# Design review of a minibinder against a low-complexity protein from Cyanophyceae

The target was a low-complexity protein from Cyanophyceae, or possibly one domain of it.

Target sequence: MNRDELIRRYAAGERNFSGVNLDVDLSGIDLSGADFSGNKMDEFYFARAILKRASFVNTRLAQSCLNVADLTEADLRGADLRRASLDVANLANADLRGARFYETSFDRANLTGANLSGTDLGGCIMWEANLTGANLEGSSLRRTAFRNTIMPDGTIRNS

Starting binder sequence: MSVEEFMSKLLSPEEYENFIRDNPRAPEYLLELMEEHGLSLEEAKKVAKEVLKAYSEGKNRNYRILFREVVKRL

This is the structural model for those sequences.
Amino acid sequence: MNRDELIRRYAAGERNFSGVNLDVDLSGIDLSGADFSGNKMDEFYFARAILKRASFVNTRLAQSCLNVADLTEADLRGADLRRASLDVANLANADLRGARFYETSFDRANLTGANLSGTDLGGCIMWEANLTGANLEGSSLRRTAFRNTIMPDGTIRNS
Amino acid sequence: MSVEEFMSKLLSPEEYENFIRDNPRAPEYLLELMEEHGLSLEEAKKVAKEVLKAYSEGKNRNYRILFREVVKRL
């Protein structure tokens, strides 16, 4: 399914794209509420995409670019985000439980209210990220890169 | 000439504006890699040129991956 067909089907009310092979460039598209669960989307390009309440449950997103994407309230449970870039992304109230991270960038990302409980954030970049109200219970922060990062309680962390 | 200024001249103004729109942290990331790997300004300019060429060719548009791959080949 190419980008133009995806846009047409979404405009017609389709939301279930689980199991659909898609072209990699999905930048700038409004795909709010779309279901991509279980898909192979490694190295996909979602720059500036609007993905509010989209489902990426158990989706492969390794090395993908989600820079400046709006992932507000997205379901990312079990997603593979290793080496993905989410610079300046909005992940407010997103569910990231069970997601995998390694060298994942959240540089200047909005993670307010996000659920990261039990995740391993080692090797992630959190420069200037906002984690206010995020759930980090049981998470590992060993070797997470903090610089001017707003922590869940609102304090600033720098290493 | 700074690395950021050099990067801005490798593409047309429109192409660079689109690149930074999607990748607003890329110039700062290059500066971090320069410090991390001890790159000279000339090495950083070579890295930037190779990354922007690969990015414009559209094969892989995750700039963080591209920068790390090019630096590794220095």

All structures and outcomes here were computed from models of the binding interface rather than measured.

1. With E32V, N60H and N62Y, predicted affinity fell far below that of the starting design, which was kept. Binder E32 had packed on target W127 and formed a salt bridge with R147. In a binder loop, N62 had hydrogen-bonded to the backbone of target Q63, S64 and R83, while N60 only grazed target E43. The mutant could not be placed reliably on the target, and no single substitution could be blamed.

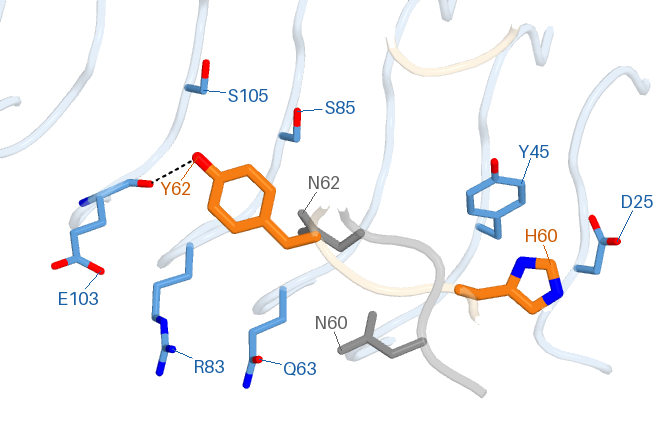
Binder N62Y and N60H near target Y45, Q63 and R83, with old side chains gray, new ones orange and target residues blue. The close-ups each come from a single predicted structure, whose polar contacts are dashed; a bond that most other predictions lack is treated as absent in the text.

2. For Y63V, the binding prediction was a gain, and this mutant became the best design so far. Binder Y63, in helix 5, had hydrogen-bonded to target D87. Valine made no lasting contact, but neighboring binder R64 now packed on D87. The smaller side chain may have let the arginine settle against this acid.

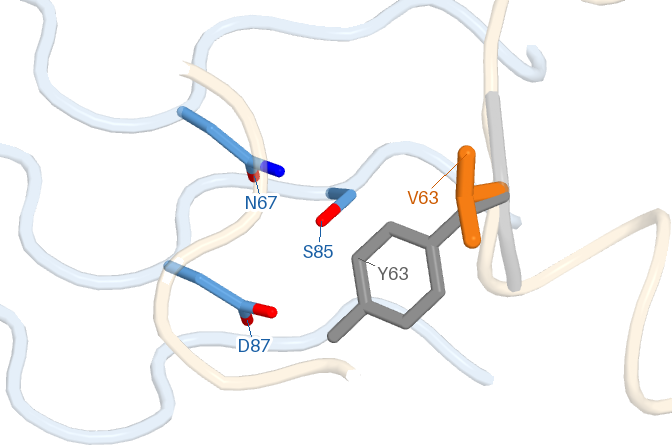
Binder Y63V with target N67, S85 and D87.

3. R25H appeared detrimental to predicted binding and was dropped. Binder R25, in helix 3, had formed salt bridges with target D107 and E128 and packed on D87, V88, D107 and R108. Histidine only packed on and hydrogen-bonded to R108, and binder E28 switched its salt bridge from target R147 to R108. Arginine's reach and charge probably outweighed the cost of lying near those target arginines.

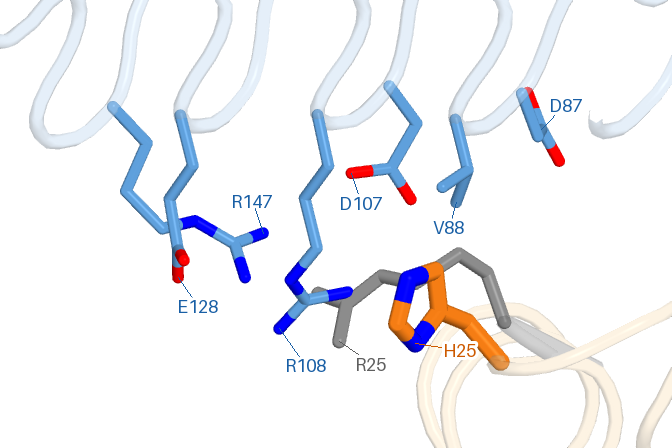
Binder R25H with target D87, D107, R108 and E128.

4. The Y55T mutant was set against the best design so far, and its predicted binding was about the same, so it was not adopted. Binder Y55, in helix 4, only brushed target Y45, and threonine made no regular contact. The ring evidently added little in this design.

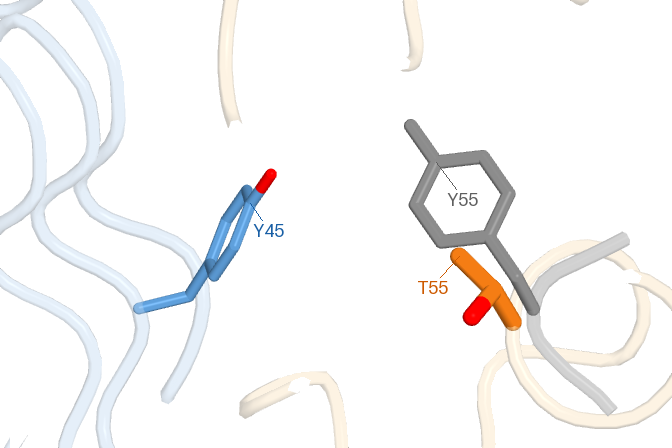
Binder Y55T with target Y45.

5. The binder with D22W was expected to bind far less tightly than the best design so far and was discarded. Binder D22, in helix 2, had hydrogen-bonded to target Y45, packed on Y45 and A47, and formed a salt bridge with R48, while its backbone hydrogen-bonded to N67. The mutant had no dependable binding mode. A bulky, uncharged ring probably could not replace a compact acid here.

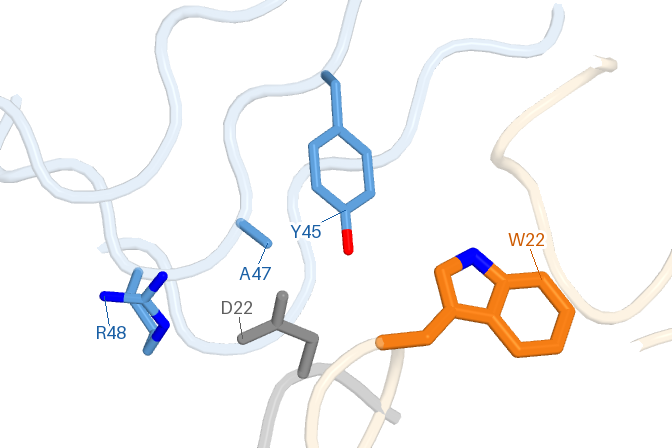
Binder D22W, laid onto the earlier design's pose, with target Y45, A47 and R48.

6. After E17L, R25G and I65R, predicted affinity decreased sharply, and the mutant was set aside. Binder position 17 made no stable contact as either residue. Glycine gave up the salt bridges from binder R25 to target D107 and E128, and binder E28 lost target R147. New bonds from binder R65 to target E43 and Q63, and from the binder P24 backbone to target R108, did not compensate. Losing R25 was a plausible cause, given mutant 3, but was not isolated.

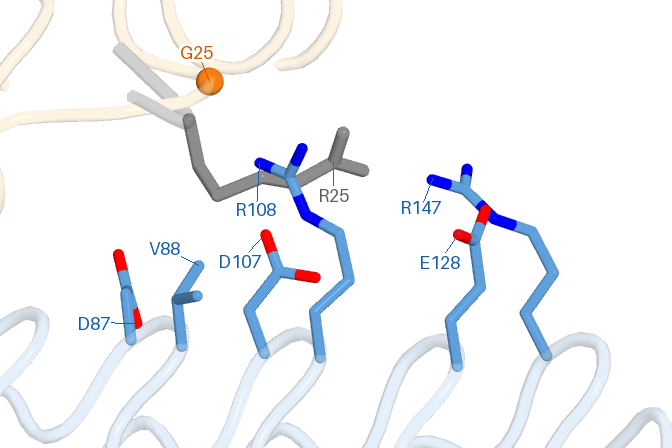
Binder R25G with target D87, D107, R108 and E128.

7. For D22E, the binding prediction was a large loss, so aspartate stayed. Glutamate kept the bonds to target Y45, R48 and N67 and added packing on R48. Elsewhere, binder R25 stopped packing on target D87 and V88, and binder E28 lost its salt bridge to target R147. The local contacts did not explain the loss, though the extra methylene may have disturbed how helix 3 sat.

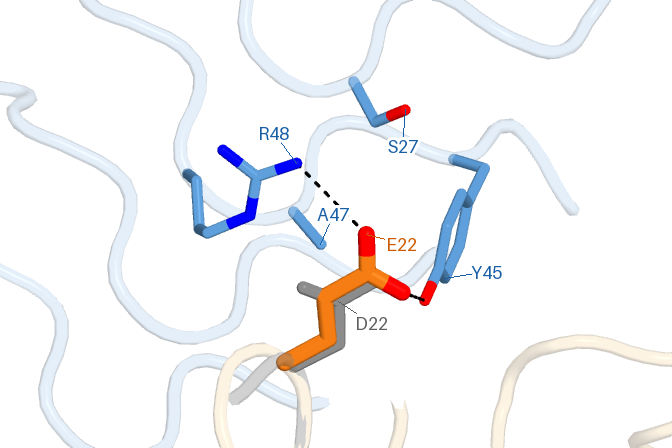
Binder D22E with target Y45, A47 and R48.

8. Together, P24L, Y29V and N62L appeared highly detrimental to predicted binding and were rejected. Binder P24 had packed on target V68 and V88, and binder Y29 on target W127. Leucine's side chain could not supply the hydrogen bonds that binder N62 had made to the target backbone. No convincing complex emerged, leaving the share of each substitution unknown.

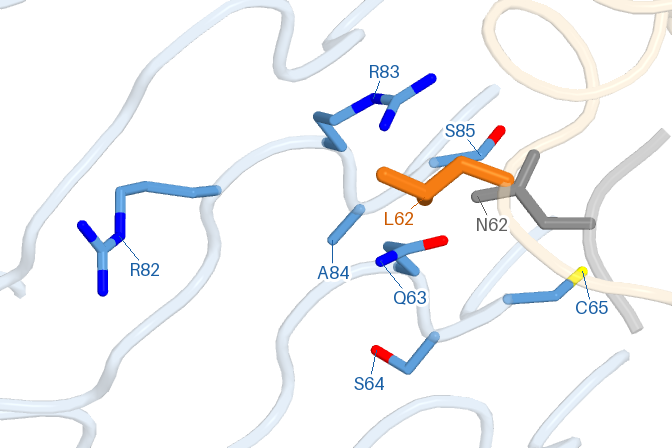
Binder N62L, laid onto the earlier design's pose, with target Q63, S64 and R83.

9. The D22Q, E28M and Y55F mutant was set against the best design so far, and its predicted binding was far inferior, so it was dropped. It removed the charges that had paired binder D22 with target R48 and binder E28 with target R147, and its position on the target was uncertain. Mutants 4, 5 and 7 made position 22 a likelier cause than position 55, although E28M could also have contributed.

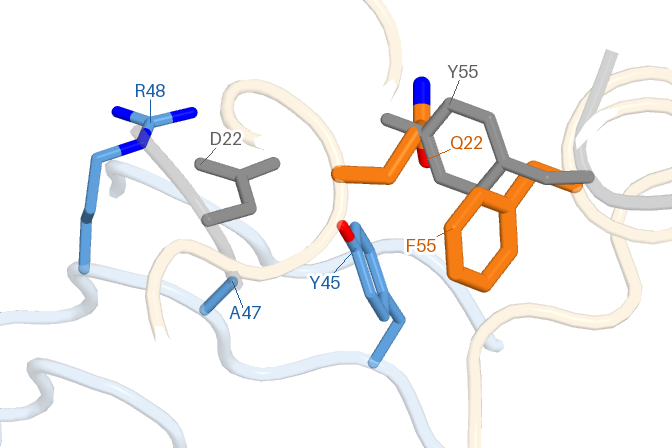
Binder D22Q and Y55F, laid onto the earlier design's pose, with target Y45, A47 and R48.

10. The binder with N60R, I65V and R68K was expected to bind more tightly and became the best design so far, retaining Y63V. Binder N60 had made no steady contact, whereas R60 packed on target D25 and Y45, an acid and a ring that both suit arginine. In helix 5, binder V65 kept the packing on target Q63 but not on R83. Binder K68 preserved the salt bridge to target E103 without arginine's close approach to the like-charged target R83. Binder N62 also gained packing on target S64. The credit could not be divided among the substitutions.

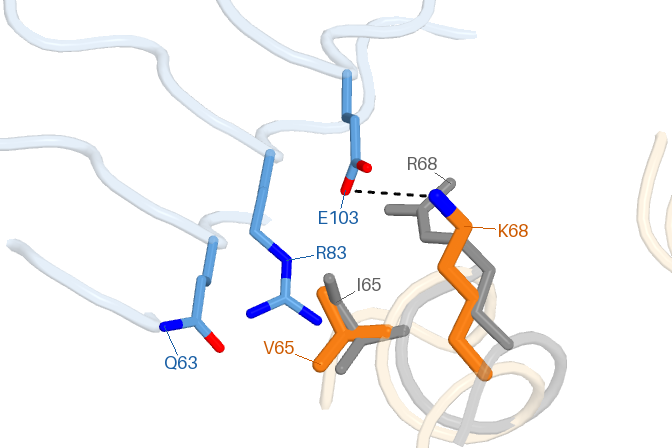
Binder I65V and R68K with target Q63, R83 and E103.

11. With R60Q, predicted affinity dropped far below that of the best design so far, so arginine stayed. Glutamine packed on target Q63 instead of D25 and Y45, and binder N62 lost its hydrogen bonds to the backbone of target Q63 and S64. New hydrogen bonds from binder Y29 to target D87, S105 and D107 did not make up for this. The result suggested that R60 helped hold its loop in place in this design.

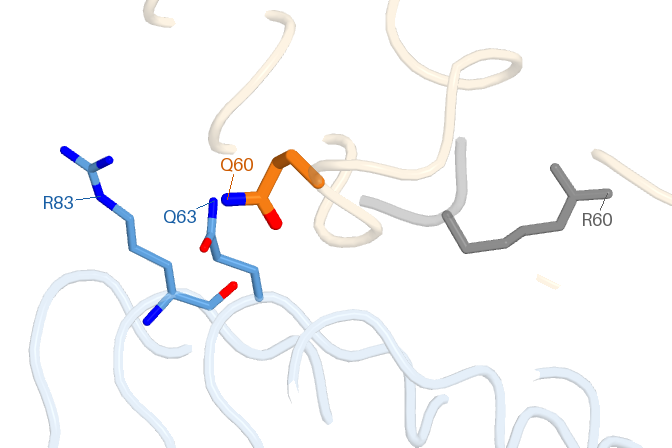
Binder R60Q, with the old binder laid onto the new pose, near target Q63 and R83.

12. For R25L, R60E and N62Q, the binding prediction was a large loss, and the mutant was discarded. Binder L25 still packed on the target but could not form salt bridges with D107 and E128. Binder E60 lost touch with the target, perhaps repelled by its D25. The longer binder Q62 hydrogen-bonded to the backbone of target R83, A84 and E103, giving up Q63 and S64. The whole binder shifted, which further obscured the individual effects.

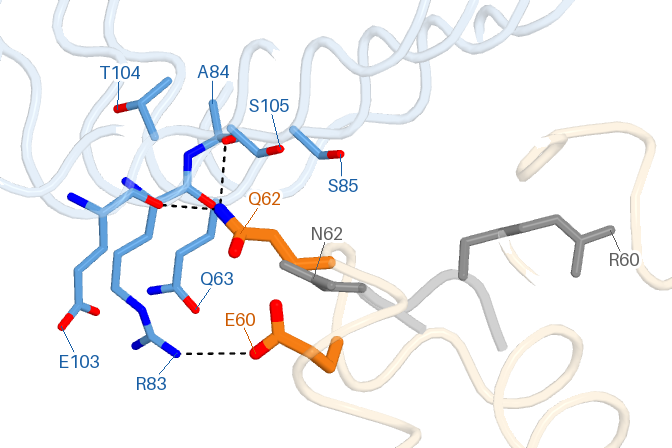
Binder N62Q and R60E, with the old binder laid onto the new pose, near target Q63, R83, A84 and E103.

13. The combination of D22A, R25G and R60G appeared strongly detrimental to predicted binding and was not kept. Binder A22 retained only the backbone hydrogen bond to target N67, binder G25 scarcely reached target R108, and binder G60 had no settled contact. The binder moved, and its R61 packed on target Y45. Removing these charged side chains together probably left too little to anchor it.

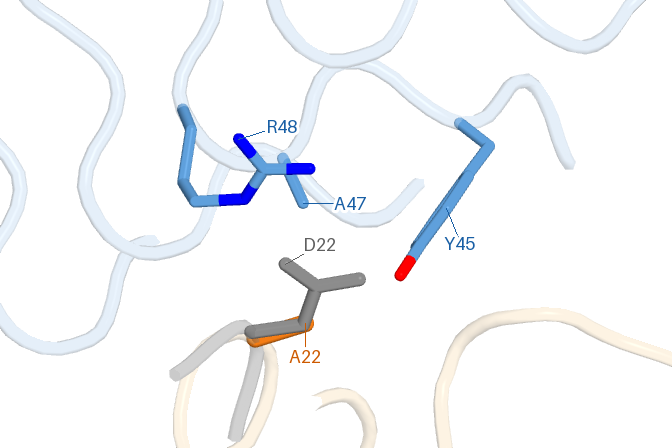
Binder A22 in place of D22, with target Y45, A47 and R48.

14. The R61E mutant was set against the best design so far, and its predicted binding was much weaker, so it was rejected. Binder R61 had only skimmed target E43 and Y45, and glutamate made no consistent contact. Binder D22 lost packing on target Y45, E32 lost packing on target W127, and N62 lost its bond to the target Q63 backbone. The direct contacts were too faint to explain the drop, but repulsion from target E43 might have unsettled the loop.

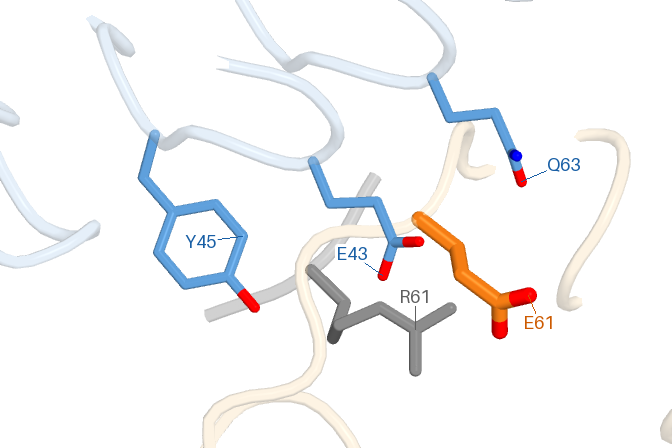
Binder R61E with target E43, Y45 and Q63.

15. The binder with N23T was expected to bind far less tightly than the best design so far and was dropped. Binder N23, in the loop between helices 2 and 3, had hydrogen-bonded to target N67. Threonine hardly reached that residue, and binder R25 lost its packing on target D87. The shorter, branched side chain probably could not reproduce the amide's bond.

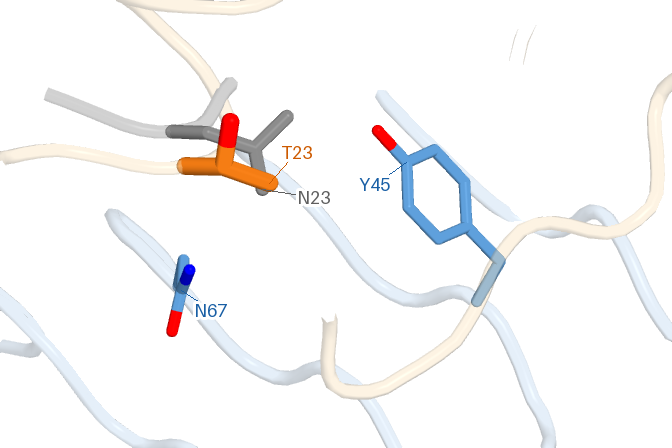
Binder N23T with target Y45 and N67.

16. Following R21W, D22I and V65F, predicted affinity decreased steeply, and the mutant was not kept. Binder W21 still packed on target R48, without arginine's like charge, but binder I22 retained only the backbone bond to target N67. Binder F65 packed on target E103 instead of Q63. Binder N23 traded its hydrogen bond from target N67 to D87, and binder R60 gained a salt bridge to target D25. Losing D22 was a likely, though unisolated, cause.

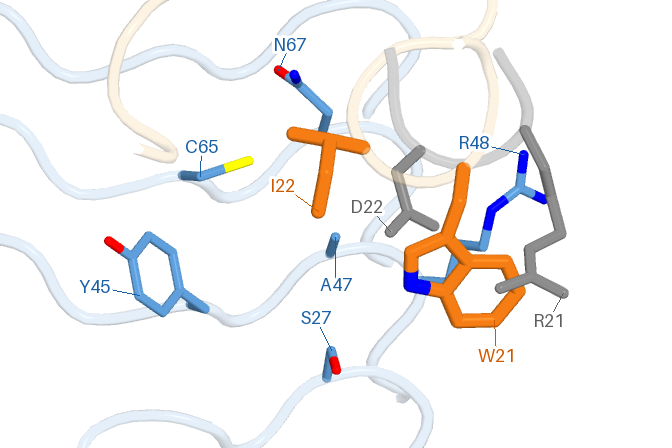
Binder D22I and R21W with target Y45, A47, R48 and N67.

The best design overall was mutant 10, carrying N60R, Y63V, I65V and R68K. It was predicted to bind far better than the starting design, with a confidently modelled interface.

Final binder sequence: MSVEEFMSKLLSPEEYENFIRDNPRAPEYLLELMEEHGLSLEEAKKVAKEVLKAYSEGKRRNVRVLFKEVVKRL

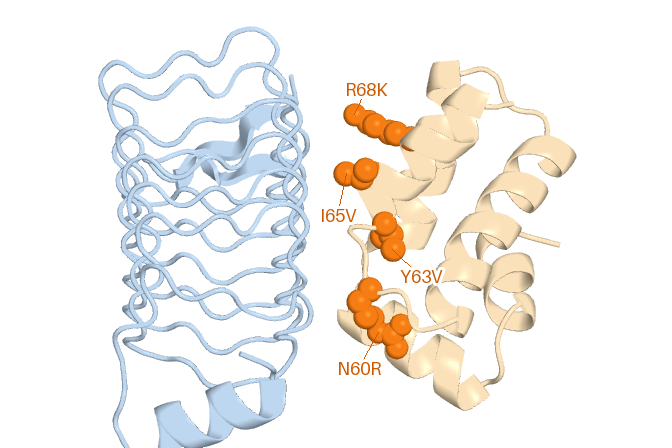
The final complex, with the target pale blue, the binder pale orange and side chains that differ from the start as orange spheres.

The predictions favored a binder that met this target's loops with charged and polar side chains of the right length. Single substitutions supported aspartate at binder position 22 for target Y45 and R48, asparagine at 23 for target N67, arginine at 25 for target D107 and E128, and arginine at 60 for target D25 and Y45. They also favored valine over tyrosine at 63, beside the binder R64 that paired with target D87 and D107.

Other contacts were present in the final model but never tested alone. Binder N62 bonded to the backbone of target Q63, S64 and R83, and binder P24 packed on target V68 and V88. Binder E32 met target W127 and R147, V65 met target Q63, and K68 met target E103. Binder position 55 tolerated a smaller residue.

The predictions argued against extra bulk or length at binder position 22, even with the charge preserved, and against shortening N23, replacing R25 or R60, or putting an acid at 61. Every mutant that changed N62 also fared badly, though always alongside other substitutions.